# Nanobody mutations against a Rhodopseudomonas PAS domain-containing protein

Target, a PAS domain-containing protein from Rhodopseudomonas: MFANPSSVEVVRHVPHRWLISQWARGGRIPDPAMVPFAFEPASLDMSRSIVTRVVGLAEPRRYQILHYGSLLSAATGLEPRGLHLDEFLSPAARDHMLAQYELCRRSRKPVYSISSVSDAHDVPVDYEKLLLPFTNAGGEVHCIFTTSLLISTEGRFERDGIFANGDFPAPRSAVVYTINVARQNLVPSSVAV

Starting nanobody, numbered sequentially like the target: DVQLQESGGGSVQAGGSLTLSCTASGLTNYPDVMGWYRQAPGKERELIATIARSGGTLYKDSVQGRFIITRDNTGDNTKSTVTLQMNRLKPEDTAVYYCNTFIFSTGENTWGQGTRVTVSS

In silico complex, binder last:
Amino acid sequence: MFANPSSVEVVRHVPHRWLISQWARGGRIPDPAMVPFAFEPASLDMSRSIVTRVVGLAEPRRYQILHYGSLLSAATGLEPRGLHLDEFLSPAARDHMLAQYELCRRSRKPVYSISSVSDAHDVPVDYEKLLLPFTNAGGEVHCIFTTSLLISTEGRFERDGIFANGDFPAPRSAVVYTINVARQNLVPSSVAV
Amino acid sequence: DVQLQESGGGSVQAGGSLTLSCTASGLTNYPDVMGWYRQAPGKERELIATIARSGGTLYKDSVQGRFIITRDNTGDNTKSTVTLQMNRLKPEDTAVYYCNTFIFSTGENTWGQGTRVTVSS
Repeated sequence: MFANPSSVEVVRHVPHRWLISQWARGGRIPDPAMVPFAFEPASLDMSRSIVTRVVGLAEPRRYQILHYGSLLSAATGLEPRGLHLDEFLSPAARDHMLAQYELCRRSRKPVYSISSVSDAHDVPVDYEKLLLPFTNAGGEVHCIFTTSLLISTEGRFERDGIFANGDFPAPRSAVVYTINVARQNLVPSSVAV
Repeated sequence: DVQLQESGGGSVQAGGSLTLSCTASGLTNYPDVMGWYRQAPGKERELIATIARSGGTLYKDSVQGRFIITRDNTGDNTKSTVTLQMNRLKPEDTAVYYCNTFIFSTGENTWGQGTRVTVSS
């Protein structure tokens, strides 16, 4: 997967920039269930978010879904909690999504992408995706928080079921960035007490 | 129905210690996260400390190193207890403290009735 190193300025949606800045203050989470508590409540919309746990030691890793936001369920018709990302997507969509997760895990950086799809009415829409890697006490990326913003020319995210029948198509085009941010502490401090 | 019972509040002089306890009962599954919030008069409720089912903890910066959160689950998952040991208390710690449980899959919070802590100079 080709990715462009960049600054936070390429992130179009300002609330996503706020999430990156909050992540940069403390991207260490001892348990994936605590991801919501890493952010100011007003900054976070879990309804359009995914939380995954990194599973196994093989390369590439697998990513198990622990949380799948209600707006995403409405748009896709999926309730994939407990499944791995590789278990329900078409081969092309799966490869595209997993490559971004692998990039995020390996780089230990936010990954931001802009993808173009056709909605159910053949209208081109962009969607933005932000991936934030969280480390455990050992300094390993063990979960990834993902949030998405779908923008259609009709201005509605879920009204018309943009992704009919729960299939998540591969995008027609995508631009992927890794975001360079000064991160405060990647070394665990949990046992200091 | 989940029931939360807090105890351990009271009055103490600055520099003192208190231990808060909260028992969640009527559970069908252990909460993913338990924690403590506080609310001082005229202020918004704020997060103080959380502890995950796995034992991982997060603290508000101003209490880091002074407060210790711990958690004990029963073997049959119908009961879970969270404890907040508060040391080197300051007048600024005066508030009503609320116990909280959080279920990650649903995003649901359950709250206790609150227990008052007063720290005098």

All structures and effects described here came from computation, with no experimental measurement.

## The CDR2 and CDR3 loops

Round 1 combined G56N in CDR2 with F102L in CDR3, and the predicted loss was large. Binder G56 had only grazed target P30 and M34, while F102 lay against P36 and F37 in a target helix. The variant could not be placed reliably. Leucine may have covered that hydrophobic patch less well than a ring, but neither mutation was tested alone.

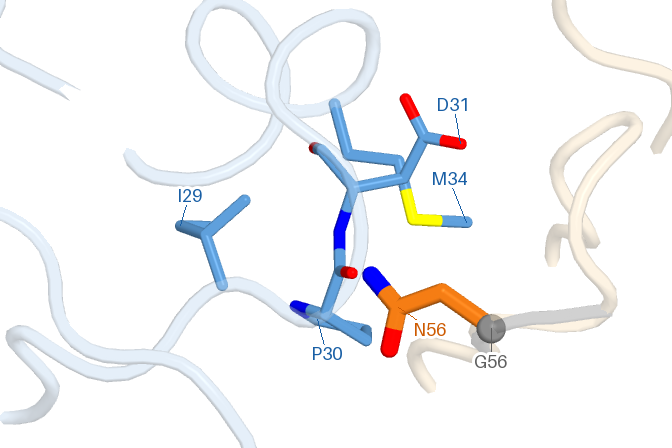
G56N overlaid on the earlier pose, with the old side chain gray, the new one orange and target I29, P30, D31 and M34 blue. Dashes in these pictures mark polar contacts in a single prediction; a bond that most other predictions lack is treated as absent in the text.

In round 2, the CDR3 pair F102V and F104W ranked far lower than the parent sequence. Binder F104 had rested on target A33, P36, V51, L66 and H67, and no dependable binding mode emerged for the variant. Valine may have been too short, tryptophan too bulky, or both.

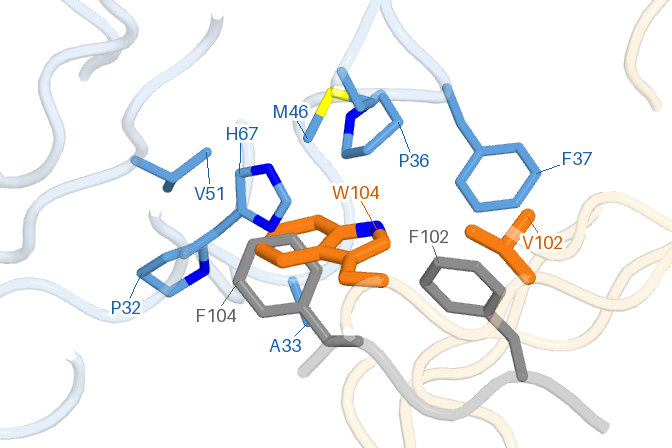
F102V and F104W with target P32, A33, P36, F37, M46, V51 and H67.

Round 3 paired I51L and G56L in CDR2, which was predicted to be very damaging. Binder I51 had brushed target M34, and G56 had brushed P30 and M34. The variant's placement was again uncertain, and such faint original contacts did not explain the loss.

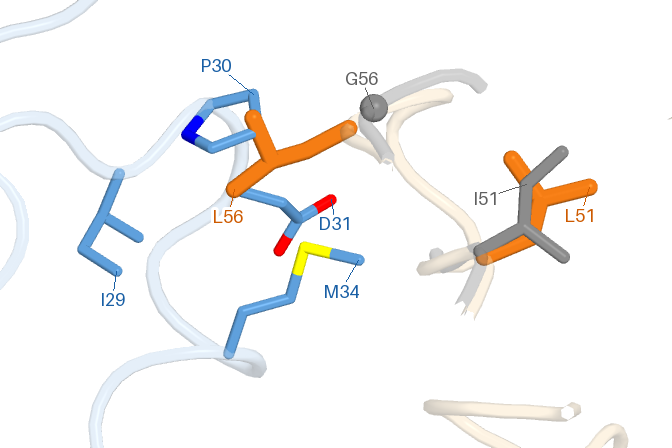
I51L and G56L overlaid on the earlier pose, near target I29, P30, D31 and M34.

## Around target F37

V33A in CDR1, tried in round 4, was predicted to be tolerated. The valine had touched target A33, M34 and F37, and the smaller alanine gave up M34. The pose shifted: binder F102 reached target M46, F104 traded P36 for P32, and L58 left M34. These exchanges may have cancelled out, and the parent sequence stayed.

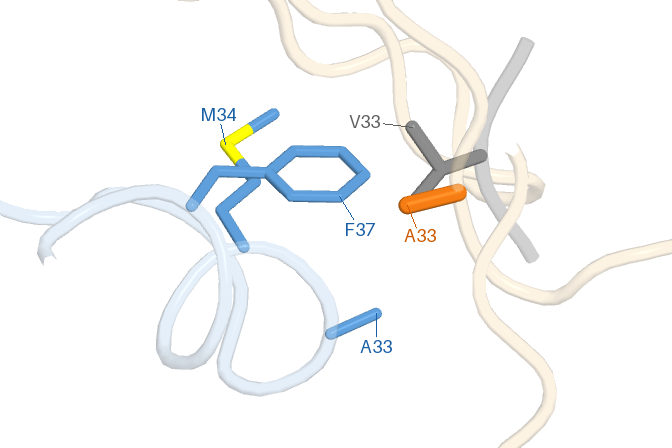
V33A beside target A33, M34 and F37.

Round 5 introduced N109R in CDR3, and predicted affinity rose. The asparagine had made no lasting contact. Arginine hydrogen-bonded to the backbone of target P36 and lay along F37 and P41, which binder framework residue Y37 now also touched. A long side chain with a hydrogen-donating tip probably suited this spot, even though binder E44 came near the like-charged target E40. N109R entered the parent sequence.

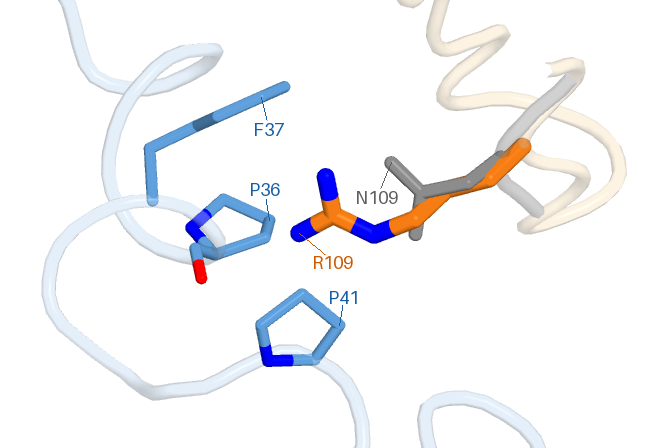
N109R with target P36, F37 and P41, the old binder overlaid on the new pose.

## The target loops at P30, D31 and R81

G56D in CDR2 and S105D in CDR3 together gave a predicted gain in round 6. Binder D105 added a salt bridge to target R81, which serine had simply leaned against. D56 met target P30 more fully than glycine had, though it sat near the negative D31. Binder R109 also formed a salt bridge with target E40, and binder Y37 left F37 and P41 to hydrogen-bond with E40. Charge pairing plausibly helped, but the mutations' shares could not be separated. Both were carried forward.

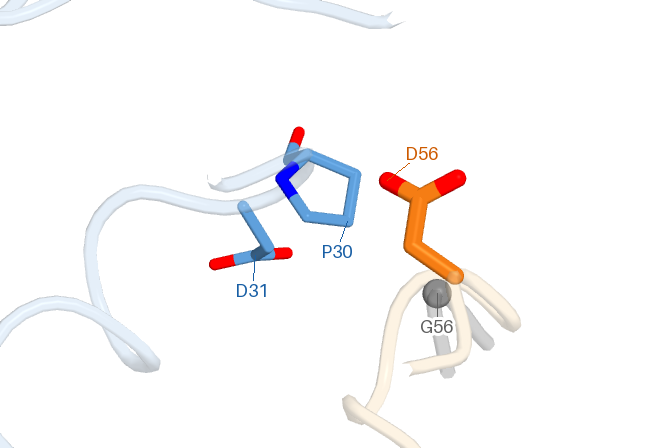
G56D beside target P30 and D31.

With S54Q in CDR2, round 7 saw predicted affinity fall sharply. Serine had hydrogen-bonded to target D31, whereas glutamine held no stable contact, and binder Y37 and R109 lost their bonds to target E40. Glutamine can also donate hydrogen bonds, so it was probably too long for this geometry.

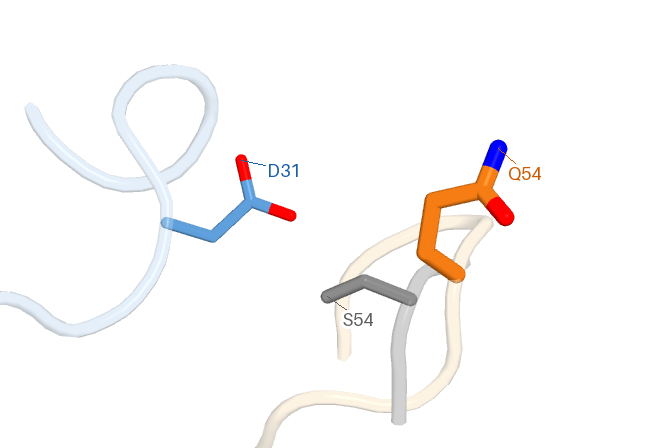
S54Q beside target D31.

Round 8 made L58E in CDR2, which ranked lower. Leucine had covered target P30 and M34, but glutamate kept only P30. Binder R109 came away from target F37, and binder Y37 moved from E40 back to F37 and P41. A long, charged side chain may have fitted poorly on this nonpolar edge.

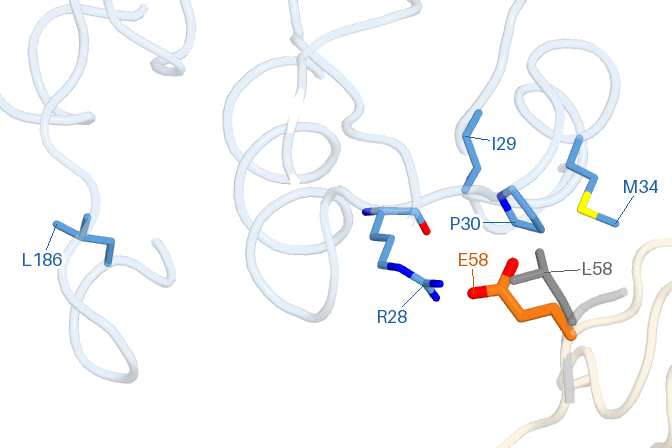
L58E with target R28, I29, P30, M34 and L186.

## The hydrophobic face from target A33 to H67

Round 9 applied V33A to the parent sequence that now held D56, D105 and R109, and the predicted gain was large. Alanine touched target A33 and F37, just as valine had in this background. Binder Y37 left E40 for target F37, binder N100 also reached F37, and F102 reached M46. The smaller residue may have let its neighbors settle around the target's ring. Since the same mutation had been neutral in round 4, its benefit apparently depended on the mutations acquired since. It was kept.

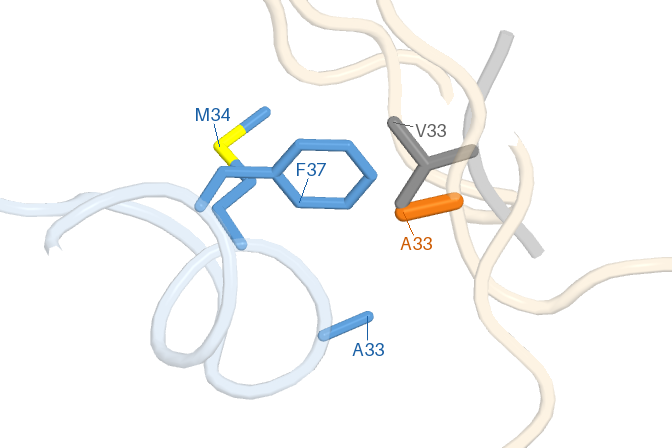
V33A with target A33, M34 and F37.

In round 10, T50G in CDR2 with F104Y in CDR3 was predicted to be damaging. Threonine had pressed against target M34 and F37, which glycine hardly reached. Tyrosine largely preserved the phenylalanine's contacts and added a hydrogen bond to the backbone of target P32. However, binder N100, F102 and R109 all lost target F37. Looser packing there may have outweighed the new bond, though neither mutation could be blamed individually.

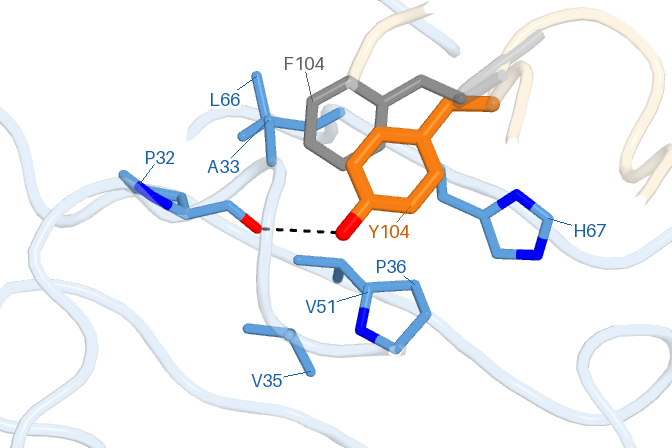
F104Y among target P32, A33, V35, P36, V51, L66 and H67.

F104L alone in CDR3 ranked lower in round 11. Leucine kept target A33, V51 and L66 and the backbone hydrogen bond to H67. It met H67 more closely but lost P32, and binder N100 left target F37. The broader phenyl ring probably filled this site better.

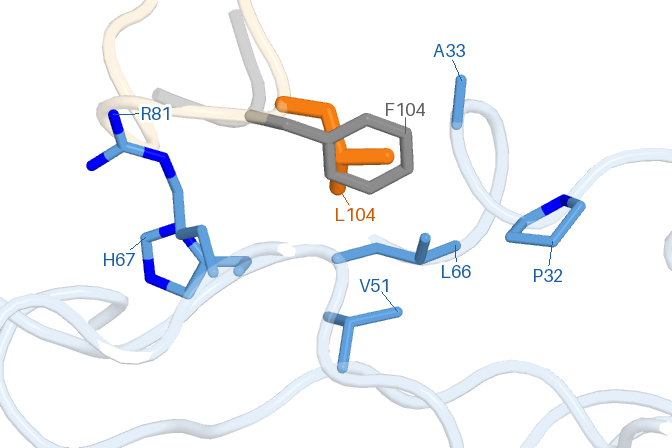
F104L among target P32, A33, V51, L66, H67 and R81.

Round 12 swapped charges in CDR3 with D105R and R109D, and predicted affinity dropped steeply. Binder D105 had lain against target R81, where arginine now set one positive charge beside another. D109 lost the arginine's hydrogen bond to target P36 and its contact with F37, and the pose moved. Repulsion and lost reach could both have contributed.

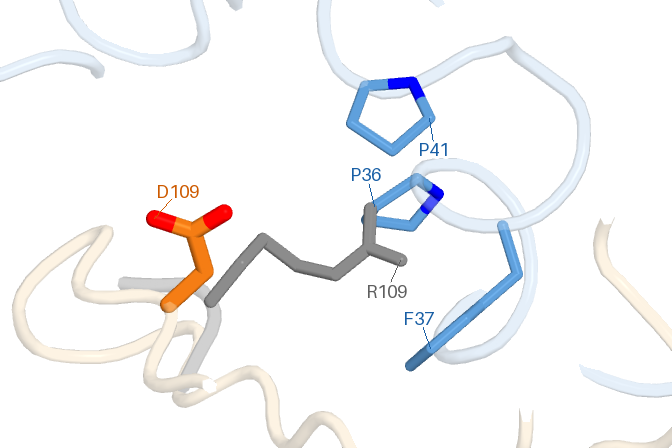
R109D with target P36, F37 and P41.

The CDR1 mutations D32F and G35T brought a large predicted loss in round 13. Binder residue 32 only skimmed target A33, before and after. T35 made fuller contact with target F37 than glycine had, but binder A33, T50 and N100 all lost that ring. Threonine may have crowded it out of place, although D32F could also have mattered.

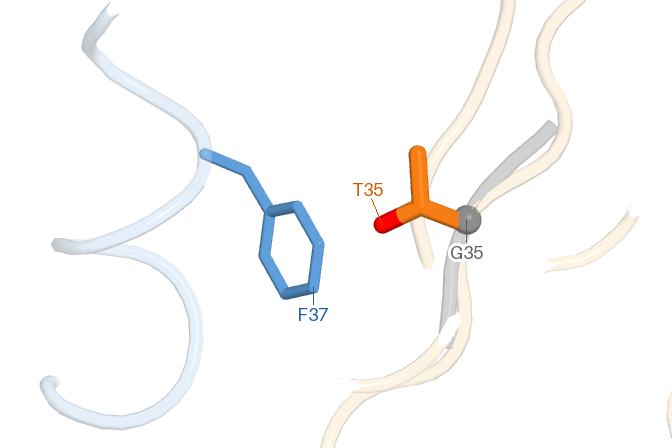
G35T beside target F37.

## The edges near target P30 and H67

L58D in CDR2 was predicted to be tolerated in round 14. By then leucine touched only target P30. Aspartate reached both P30 and M34, while binder A52 lost M34. Negative charge alone therefore seemed unlikely to explain the L58E result, and side-chain length or the changed background may have mattered. The parent sequence kept leucine.

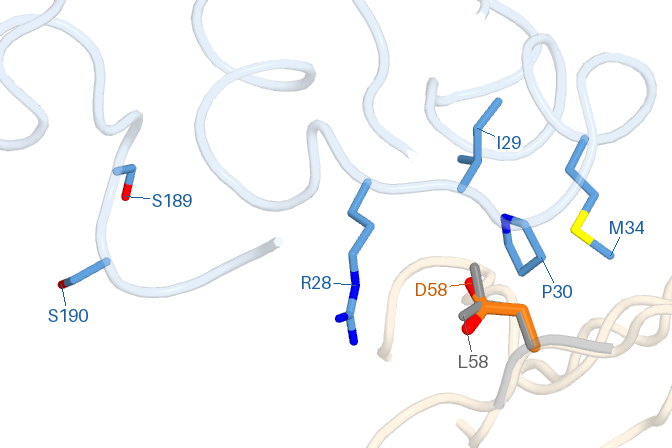
L58D with target R28, I29, P30, M34, S189 and S190.

Round 15 tried L58T, with essentially no change in predicted affinity. Threonine likewise touched target P30 and took over M34 from binder A52, suggesting that this edge did not require a large hydrophobic residue. It was not adopted.

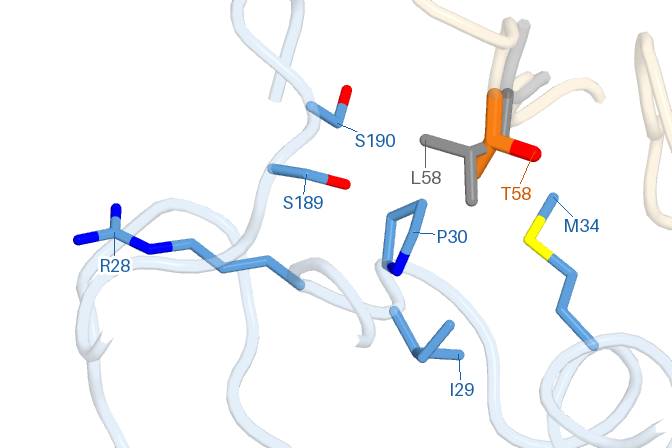
L58T with target R28, I29, P30, M34, S189 and S190.

In round 16, T106S in CDR3 ranked about level with the parent sequence. Both residues made only glancing contact with target H67, so the missing methyl group probably had little to do. Threonine was retained.

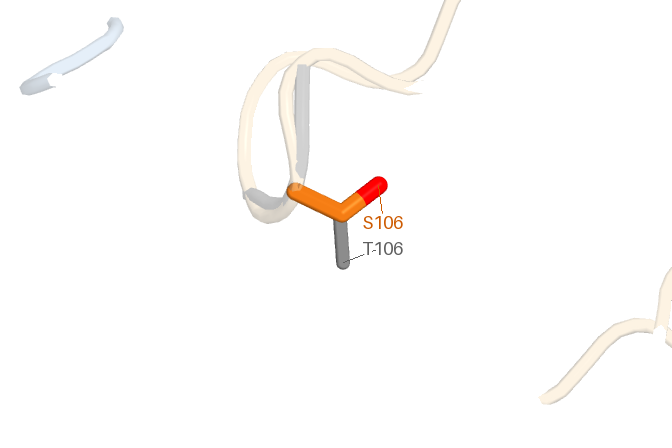
T106S, with no target residue close enough to be drawn.

## What the target favors

The best design was the round 9 sequence, carrying V33A, G56D, S105D and N109R. It ranked far higher than the start, and its interface was predicted with confidence.

Final nanobody: DVQLQESGGGSVQAGGSLTLSCTASGLTNYPDAMGWYRQAPGKERELIATIARSGDTLYKDSVQGRFIITRDNTGDNTKSTVTLQMNRLKPEDTAVYYCNTFIFDTGERTWGQGTRVTVSS

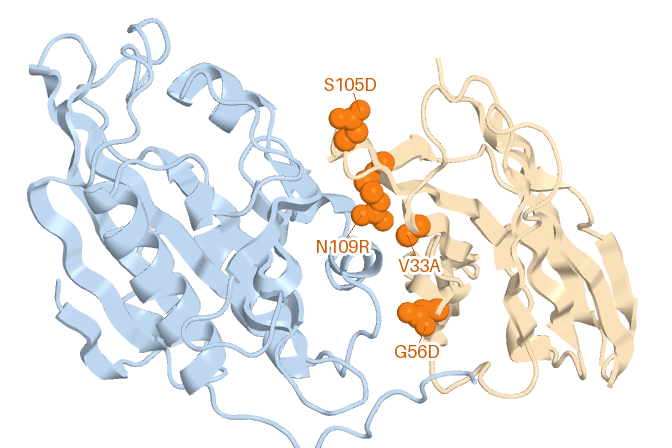
The final complex, with the target pale blue, the binder pale orange and the side chains that differ from the start as orange spheres.

The predictions favored close packing around target F37, supplied by binder A33, Y37, L47, T50, N100, F102 and R109. Alanine was preferred at binder position 33 once the other retained mutations were present. Phenylalanine at 102 covered target A33, P36, F37 and M46, and phenylalanine at 104 fitted against P32, A33, V51 and L66.

Around this core, the predictions favored a short hydrogen-bond donor at binder 54 for target D31 and a long donor, arginine, at 109 for the P36 backbone. Aspartates at 56 and 105, facing target P30 and R81, were favored as a pair. Binder position 58 accepted leucine, aspartate or threonine, and 106 accepted serine.

The mutations predicted to be damaging on their own were glutamine at 54, glutamate at 58 and leucine at 104. On evidence from paired mutations only, the predictions also argued against shrinking binder 50 or 102, enlarging 35 or 104, and reversing the charges at 105 and 109.